Interviewer: The target is a bacterial DUF4258 domain-containing protein: MADDILQRVRAAADKRLLFLPHTIRQMSRPDRMVATTEVEVVITTGEVIEDYPEDARGHSCLILGFGQDDRAIHVVCAPKDEYLAIITAYLPNPDQWTSDFRRRR

The starting design is a nanobody: AVQLQASGGGFVQPGGSLRLSCAASGFTSDRKTIGWFRQAPGKEREFVSYIVWNIGITYYADSVKGRFTISRDNSKNTVYLQMNSLRAEDTATYYCAKGRRGGRARLVSGVDYWGQGTQVTVSS

Predicted complex (target, then binder):
């Protein structure tokens, strides 16, 4: 199941990534500073940890990967026909996630 | 079957250069992380560098940053490690490695395939 959505994600990402303006603002917060290149790495090498087939924004998923300095990054994205929509990207909070950042506390 | 063949090791004086090669076969996807670890006698295997193949983004251990350059050649399915300004402390067996999906590619536990090592010896 998770591998099916990941293949759709990667196929959409090969066409292009789409970052919404508010997504860029959130990534640029001083307490995040997530670069778009880090999102590319997460999409390429990461693992789907939650699947949201009923998301109002379309079928979306949460991907765990690792960016600069091996820091954990969560990316929420939705594959579309011609692009991958990047909904949000953030550093997972250890108060809300297990130490491996794969499951909610 | 996935195979990683490392080559290019040898003896070199301090300040010298070597280029390691890692020929990769059995992979069907460009969505991979391939890199290098090294292990000196009596020490744990440590991260050196990796490249995210399809997008070309590279990472380096602080100890080699500015001296080593990782690259790849799509037509030959080969990753290279250009090692310049070599020091005695760079002496080690160097291993080519492929990171697993969702793993931390800087960690031994984040590797799912290892190549055989190639020896690099830096000595006066």
């Amino acid at each position: 199941m998770a591998d099916d959505i990941l293949q759709r994600v990667r196929a959409a990402a090969d066409k292009r990534l789409l970052f919404l303006p508010h997504t860029i603002r959130q990534m640029s917060r001083p307490d995040r500073m997530v670069a778009t290149t880090e999102v590319e790495v997460v999409i390429t090498t990461g693992e789907v940890i939650e699947d949201y087939p009923e998301d109002a924004r379309g079928h979306s998923c949460l991907i765990l990967g690792f960016g600069q300095d091996d820091r954990a990054i969560h990316v929420v994205c939705a594959p579309k026909d011609e692009y991958l929509a990047i909904i949000t990207a953030y550093l997972p909070n250890p108060d809300q996630w297990t130490s491996d950042f794969r499951r909610r506390r | 079957a996935v195979q990683l063949q490392a080559s290019g090791g040898g003896f070199v004086q301090p300040g010298g250069s070597l280029r390691l090669s890692c020929a990769a076969s059995g992979f069907t996807s460009d969505r991979k992380t391939i890199g290098w670890f090294r292990q000196a006698p009596g020490k744990e295997r440590e991260f050196v560098s990796y490249i995210v193949w399809n997008i070309g983004i590279t990472y380096y251990a602080d100890s080699v940053k500015g001296r080593f350059t990782i690259s790849r050649d799509n037509s030959k399915n080969t990753v290279y490690l250009q090692m310049n300004s070599l020091r005695a402390e760079d002496t080690a067996t160097y291993y080519c490695a492929k990171g697993r999906r969702g793993g931390r590619a800087r960690l031994v536990s984040g590797v799912d395939y290892w190549g055989q090592g190639t020896q690099v010896t830096v000595s006066s």

How does it sit?

Designer: With each chain numbered sequentially, the binder's V52, I55 and I57 in CDR2 cover a target helix bearing T37, E40, V41 and T44. In CDR1, R31 reaches target R10 and D14. In CDR3, G102 hydrogen-bonds through its backbone to target T45 and R102, while R104 meets target F66 and D70. All structures and binding effects here are computed predictions, not experimental measurements.

Interviewer: What does T33V do in CDR1?

Designer: Predicted binding is essentially unchanged. Threonine grazes target T45, and the similarly sized, nonpolar valine rests more fully against it, to no evident benefit. The start remains the working design.

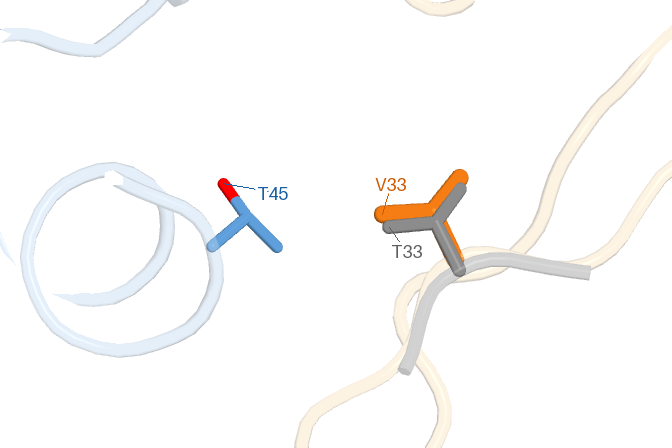
T33V beside target T45, with the old side chain gray, the new one orange and the target blue. Throughout, dashed lines are the polar contacts of just the one model drawn; a bond that most other predictions lack is treated as absent in the text.

Interviewer: And N54D in CDR2 with G102N in CDR3?

Designer: That variant is predicted to bind far worse. N54 originally brushes target T44, and G102 bonds to target T45 and R102. The variant has no reliable placement, so neither mutation can be singled out.

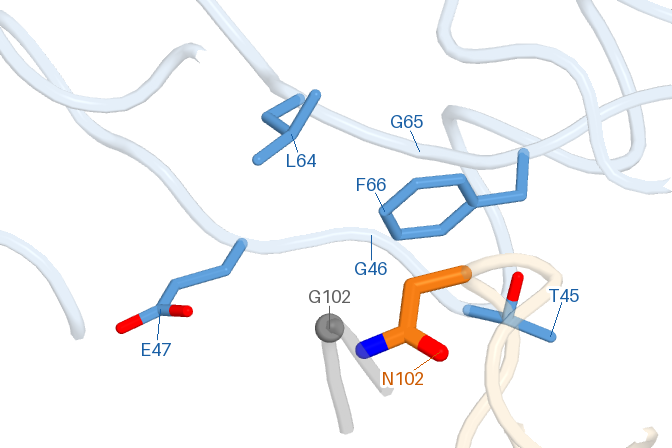
G102N overlaid on the earlier pose, near target T45, G46, E47 and F66.

Interviewer: What about R31N in CDR1?

Designer: It is predicted to bind about as well. Arginine's salt bridge to target D14 goes, as does its position beside the like-charged target R10. Asparagine only skims target T44 and T45, but binder D30 gains a salt bridge to R10, perhaps compensating.

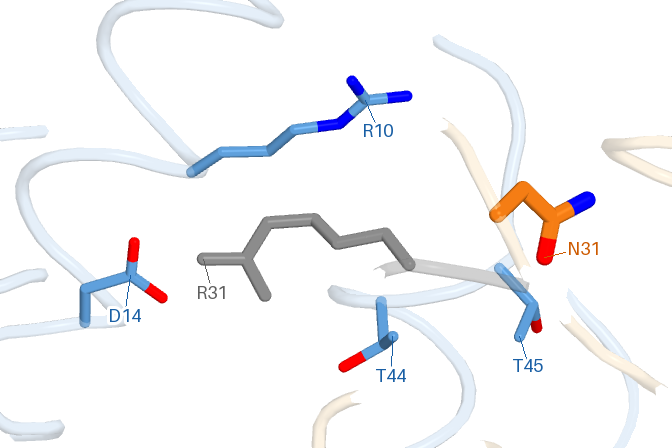
R31N with target R10, D14, T44 and T45.

Interviewer: And reversing the charge with R31D?

Designer: Again, predicted binding hardly moves. Aspartate makes no lasting contact, while binder K32, V52 and R106 pick up target T44, T45 and D69, respectively. R31 stays, though it looks replaceable.

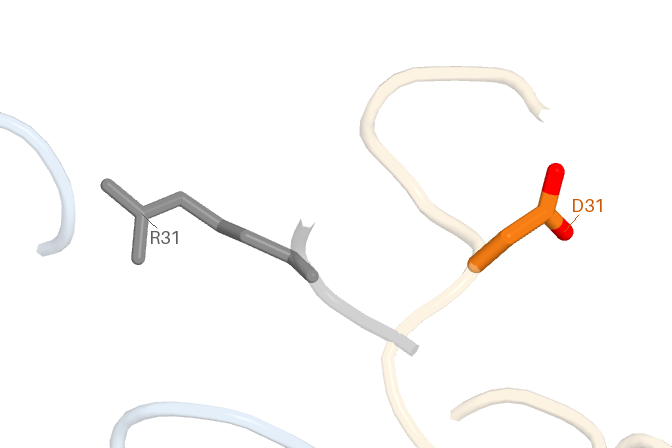
R31D, with the old binder overlaid on the new pose.

Interviewer: How does T33G with G102L fare?

Designer: The pair is predicted to diminish binding greatly. It removes a side chain that grazes target T45 and adds a bulky one where the CDR3 backbone bonds to that same residue. Crowding is plausible, but there is no dependable complex to confirm it.

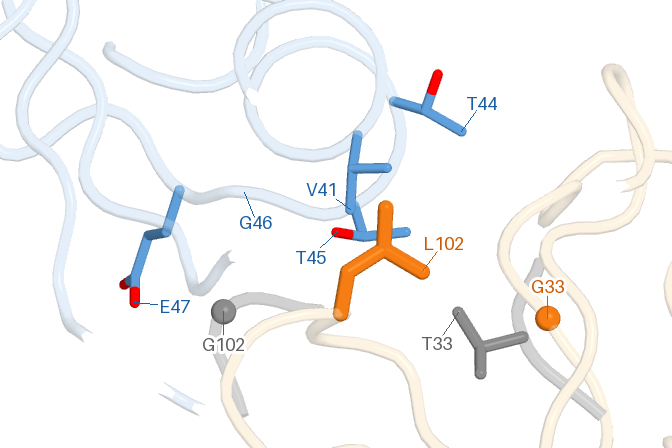
G102L and T33G overlaid on the earlier pose, near target V41, T44, T45 and G46.

Interviewer: What happens with L107S in CDR3?

Designer: It is predicted to boost binding, and it joins the working design. Leucine only brushes target D70, whereas serine hydrogen-bonds to it through the backbone. Binder A105 gains a similar bond, R106 reaches target D69, and I57 reaches target E40. A small polar residue may let CDR3 settle against this acidic loop.

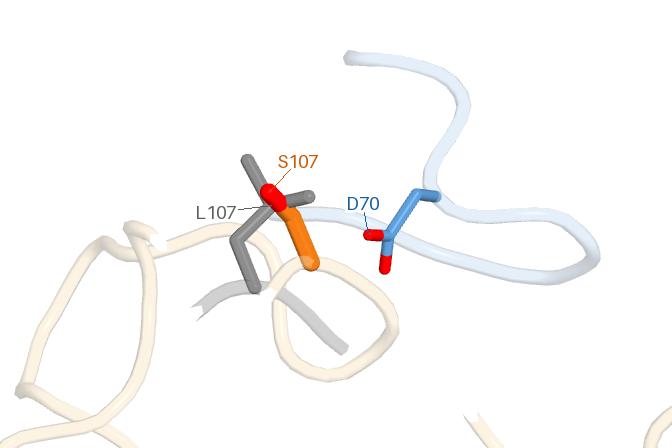
L107S beside target D70.

Interviewer: What about Y50G in CDR2 with R106K in CDR3?

Designer: Predicted binding is far worse. Y50 lies lightly against target F66 and G67, while R106 contacts target D69 and D70, forming a salt bridge with D69. Lysine keeps the charge and glycine removes a whole ring, but the variant's placement is too uncertain to trace either effect.

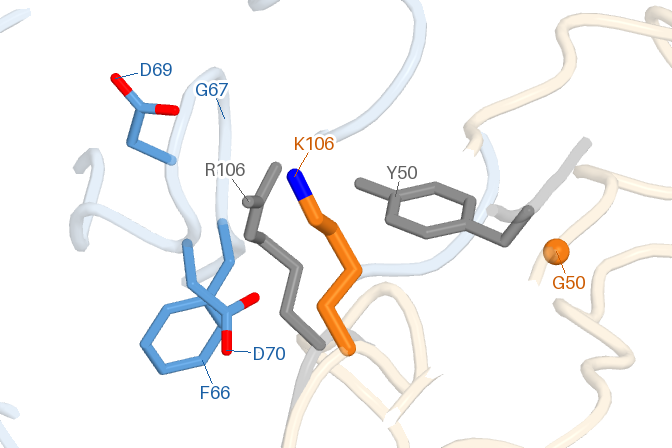
R106K and Y50G with target F66, G67, D69 and D70.

Interviewer: And V52S in CDR2?

Designer: This mutation is predicted to diminish binding sharply. Valine nestles against target V41 and T44, and with serine no convincing arrangement emerges. A smaller, polar side chain probably cannot cover those methyl groups.

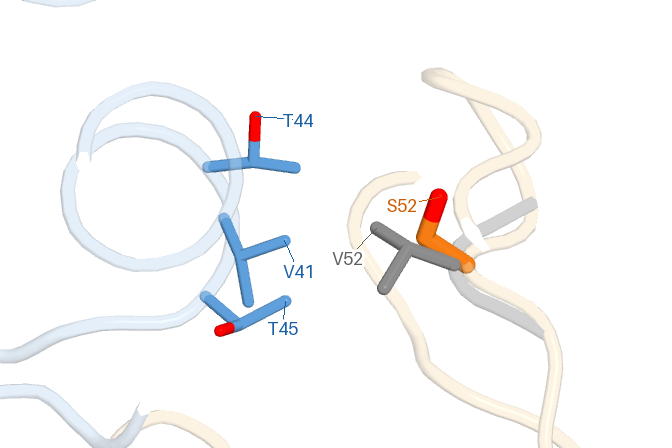
V52S overlaid on the earlier pose, with target V41, T44 and T45.

Interviewer: What does G103L do in CDR3?

Designer: The variant is predicted to bind much worse. Glycine has only a glancing contact with target F66, yet leucine leaves the complex unresolved. The loop may need glycine's small size or backbone freedom.

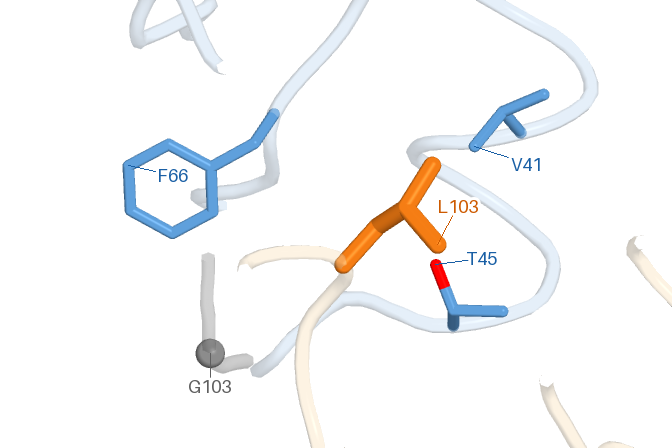
G103L overlaid on the earlier pose, with target V41, T45 and F66.

Interviewer: How about two aromatics, R31Y and G102F?

Designer: Together they are predicted to diminish binding severely. No trustworthy structure shows what becomes of R31's bridge to target D14 or G102's bonds to target T45 and R102. All three variants replacing G102 fare badly, suggesting a tight space, though each carries a second mutation.

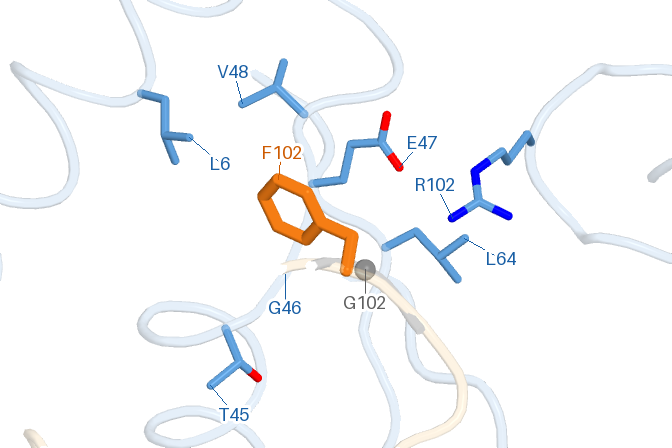
G102F overlaid on the earlier pose, near target L6, T45, L64 and R102.

Interviewer: And R106K alone?

Designer: Predicted binding stays level, so arginine remains. Lysine preserves the contacts with target D69 and D70 and adds a hydrogen bond to the backbone of target Q68. This points to Y50G as the likely problem in the earlier pair.

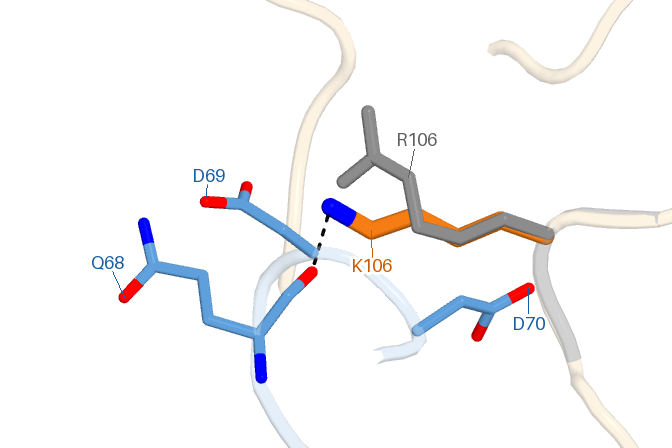
R106K with target Q68, D69 and D70.

Interviewer: What about N54L in CDR2?

Designer: It is predicted to bind far worse. Asparagine only skims target T44, and the leucine variant cannot be placed reliably. So light a contact doesn't explain the loss; asparagine may help shape the loop.

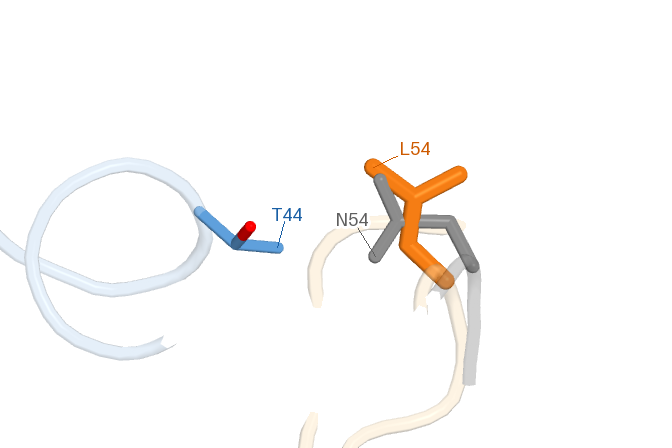
N54L beside target T44.

Interviewer: How does G110S in CDR3 fare?

Designer: It is predicted to diminish binding. Neither residue holds a contact with the target, but the binder shifts. Its R31 loses the bridge to target D14 and meets target A13, while its S29 hydrogen-bonds to D14. The effect seems indirect, perhaps through CDR3's shape.

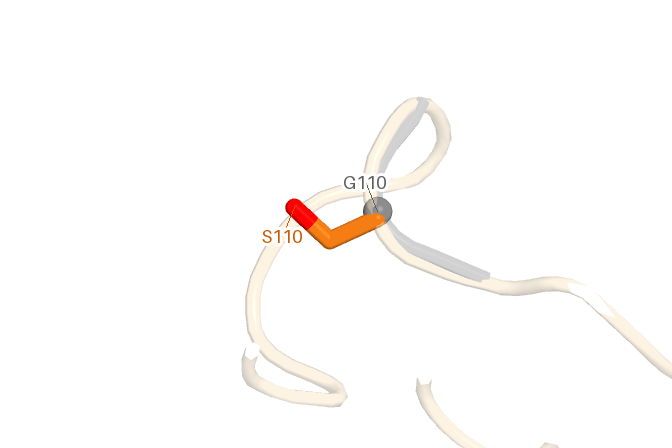
G110S, with the old binder overlaid on the new pose.

Interviewer: And I57T in CDR2?

Designer: Much worse binding is predicted. Isoleucine spans target T37, E40 and V41, whereas threonine yields no credible complex. As at binder position 52, a smaller, more polar side chain seems a poor match for this helix.

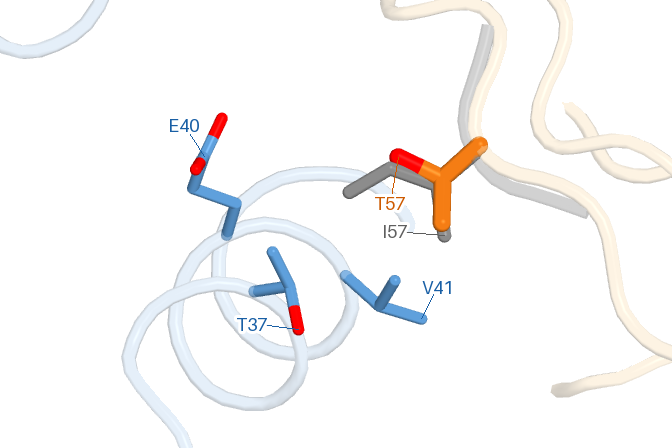
I57T overlaid on the earlier pose, with target T37, E40 and V41.

Interviewer: What about S29D with K32Y in CDR1?

Designer: This variant is predicted to bind better, and both mutations enter the working design. Neither old residue has a lasting contact; now D29 lightly meets target R10, and Y32 grazes target T45. Binder T33 settles against T45 too, and binder R101 trades contact with target L6 for a hydrogen bond to the backbone of target G46. A less positive CDR1 may suit R10, but the credit cannot be divided.

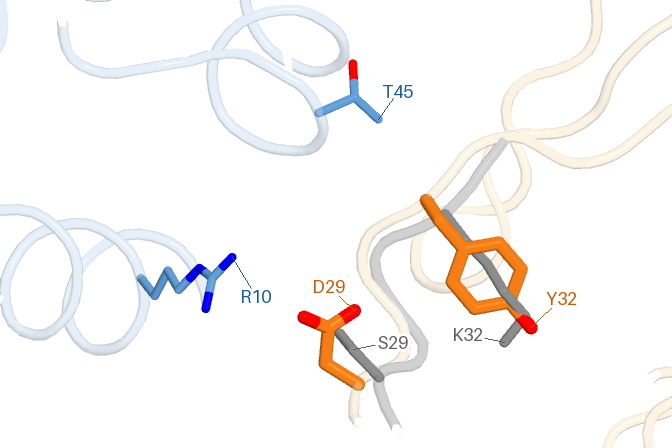
S29D and K32Y with target R10 and T45.

Interviewer: What does R106G do?

Designer: It is predicted to boost binding and is carried forward. The salt bridge to target D69 disappears, as does binder A105's bond to target D70, but glycine keeps its own backbone bond to D70. Binder Y59 gains contact with target G67, while framework D62 comes near the like-charged D69. Since lysine and arginine perform alike, flexibility or reduced bulk may matter more here than positive charge.

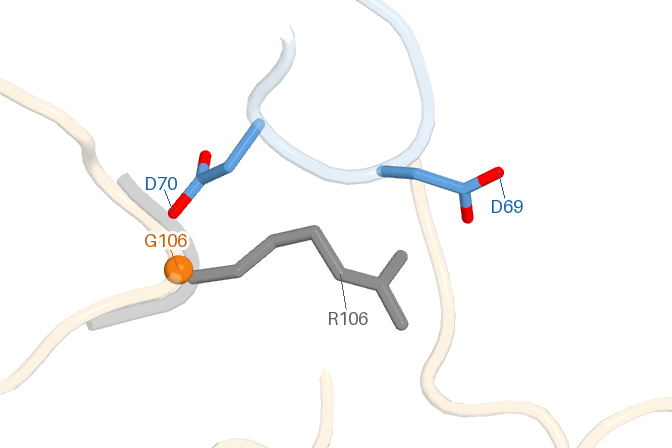
R106G with target D69 and D70.

Interviewer: And S107V?

Designer: That is predicted to bind worse, so serine stays. Both residues make the backbone bond to target D70, so the contacts don't explain it. With leucine also behind serine, this position may prefer something small and polar.

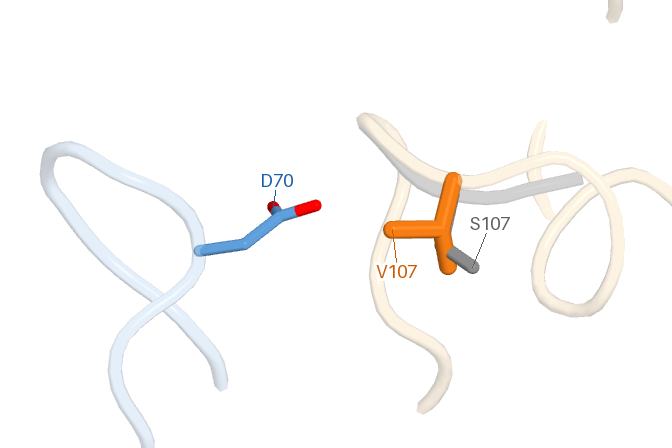
S107V beside target D70.

Interviewer: Which design comes out best overall?

Designer: The one carrying S29D, K32Y, R106G and L107S: AVQLQASGGGFVQPGGSLRLSCAASGFTDDRYTIGWFRQAPGKEREFVSYIVWNIGITYYADSVKGRFTISRDNSKNTVYLQMNSLRAEDTATYYCAKGRRGGRAGSVSGVDYWGQGTQVTVSS

It is predicted to bind far better than the start, with a confidently modelled interface in which binder D29 forms a salt bridge with target R10.

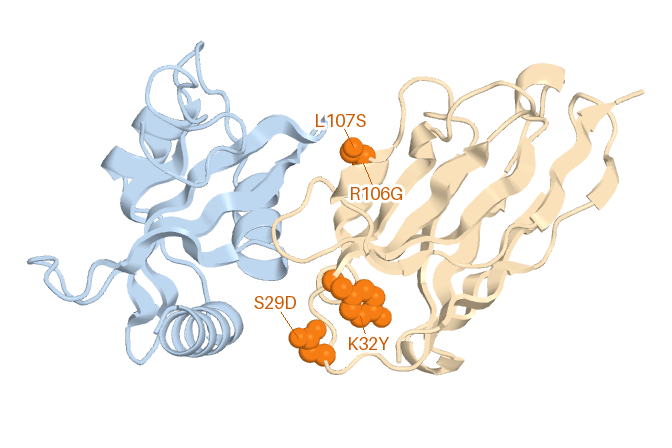
The final complex, target pale blue and binder pale orange, with side chains that differ from the start as orange spheres.

Interviewer: What does this target want from a binder?

Designer: The predictions favor hydrophobic side chains at binder positions 52 and 57, covering the helix around target V41 alongside binder I55 and Y59. In CDR3, they favor backbone hydrogen bonds from small residues: G102 to target T45, and G106 and S107 to target D70, which binder R104 also contacts. In CDR1, they favor acidic D29 and aromatic Y32 as a pair, while position 31 tolerates asparagine or aspartate.

They argue against small polar residues at binder positions 52 and 57, hydrophobic ones at 107, and leucine at 54. Glycine is best kept at 103 and 110, and probably at 102, as is the ring of Y50. A residue with little target contact can still matter greatly to predicted binding.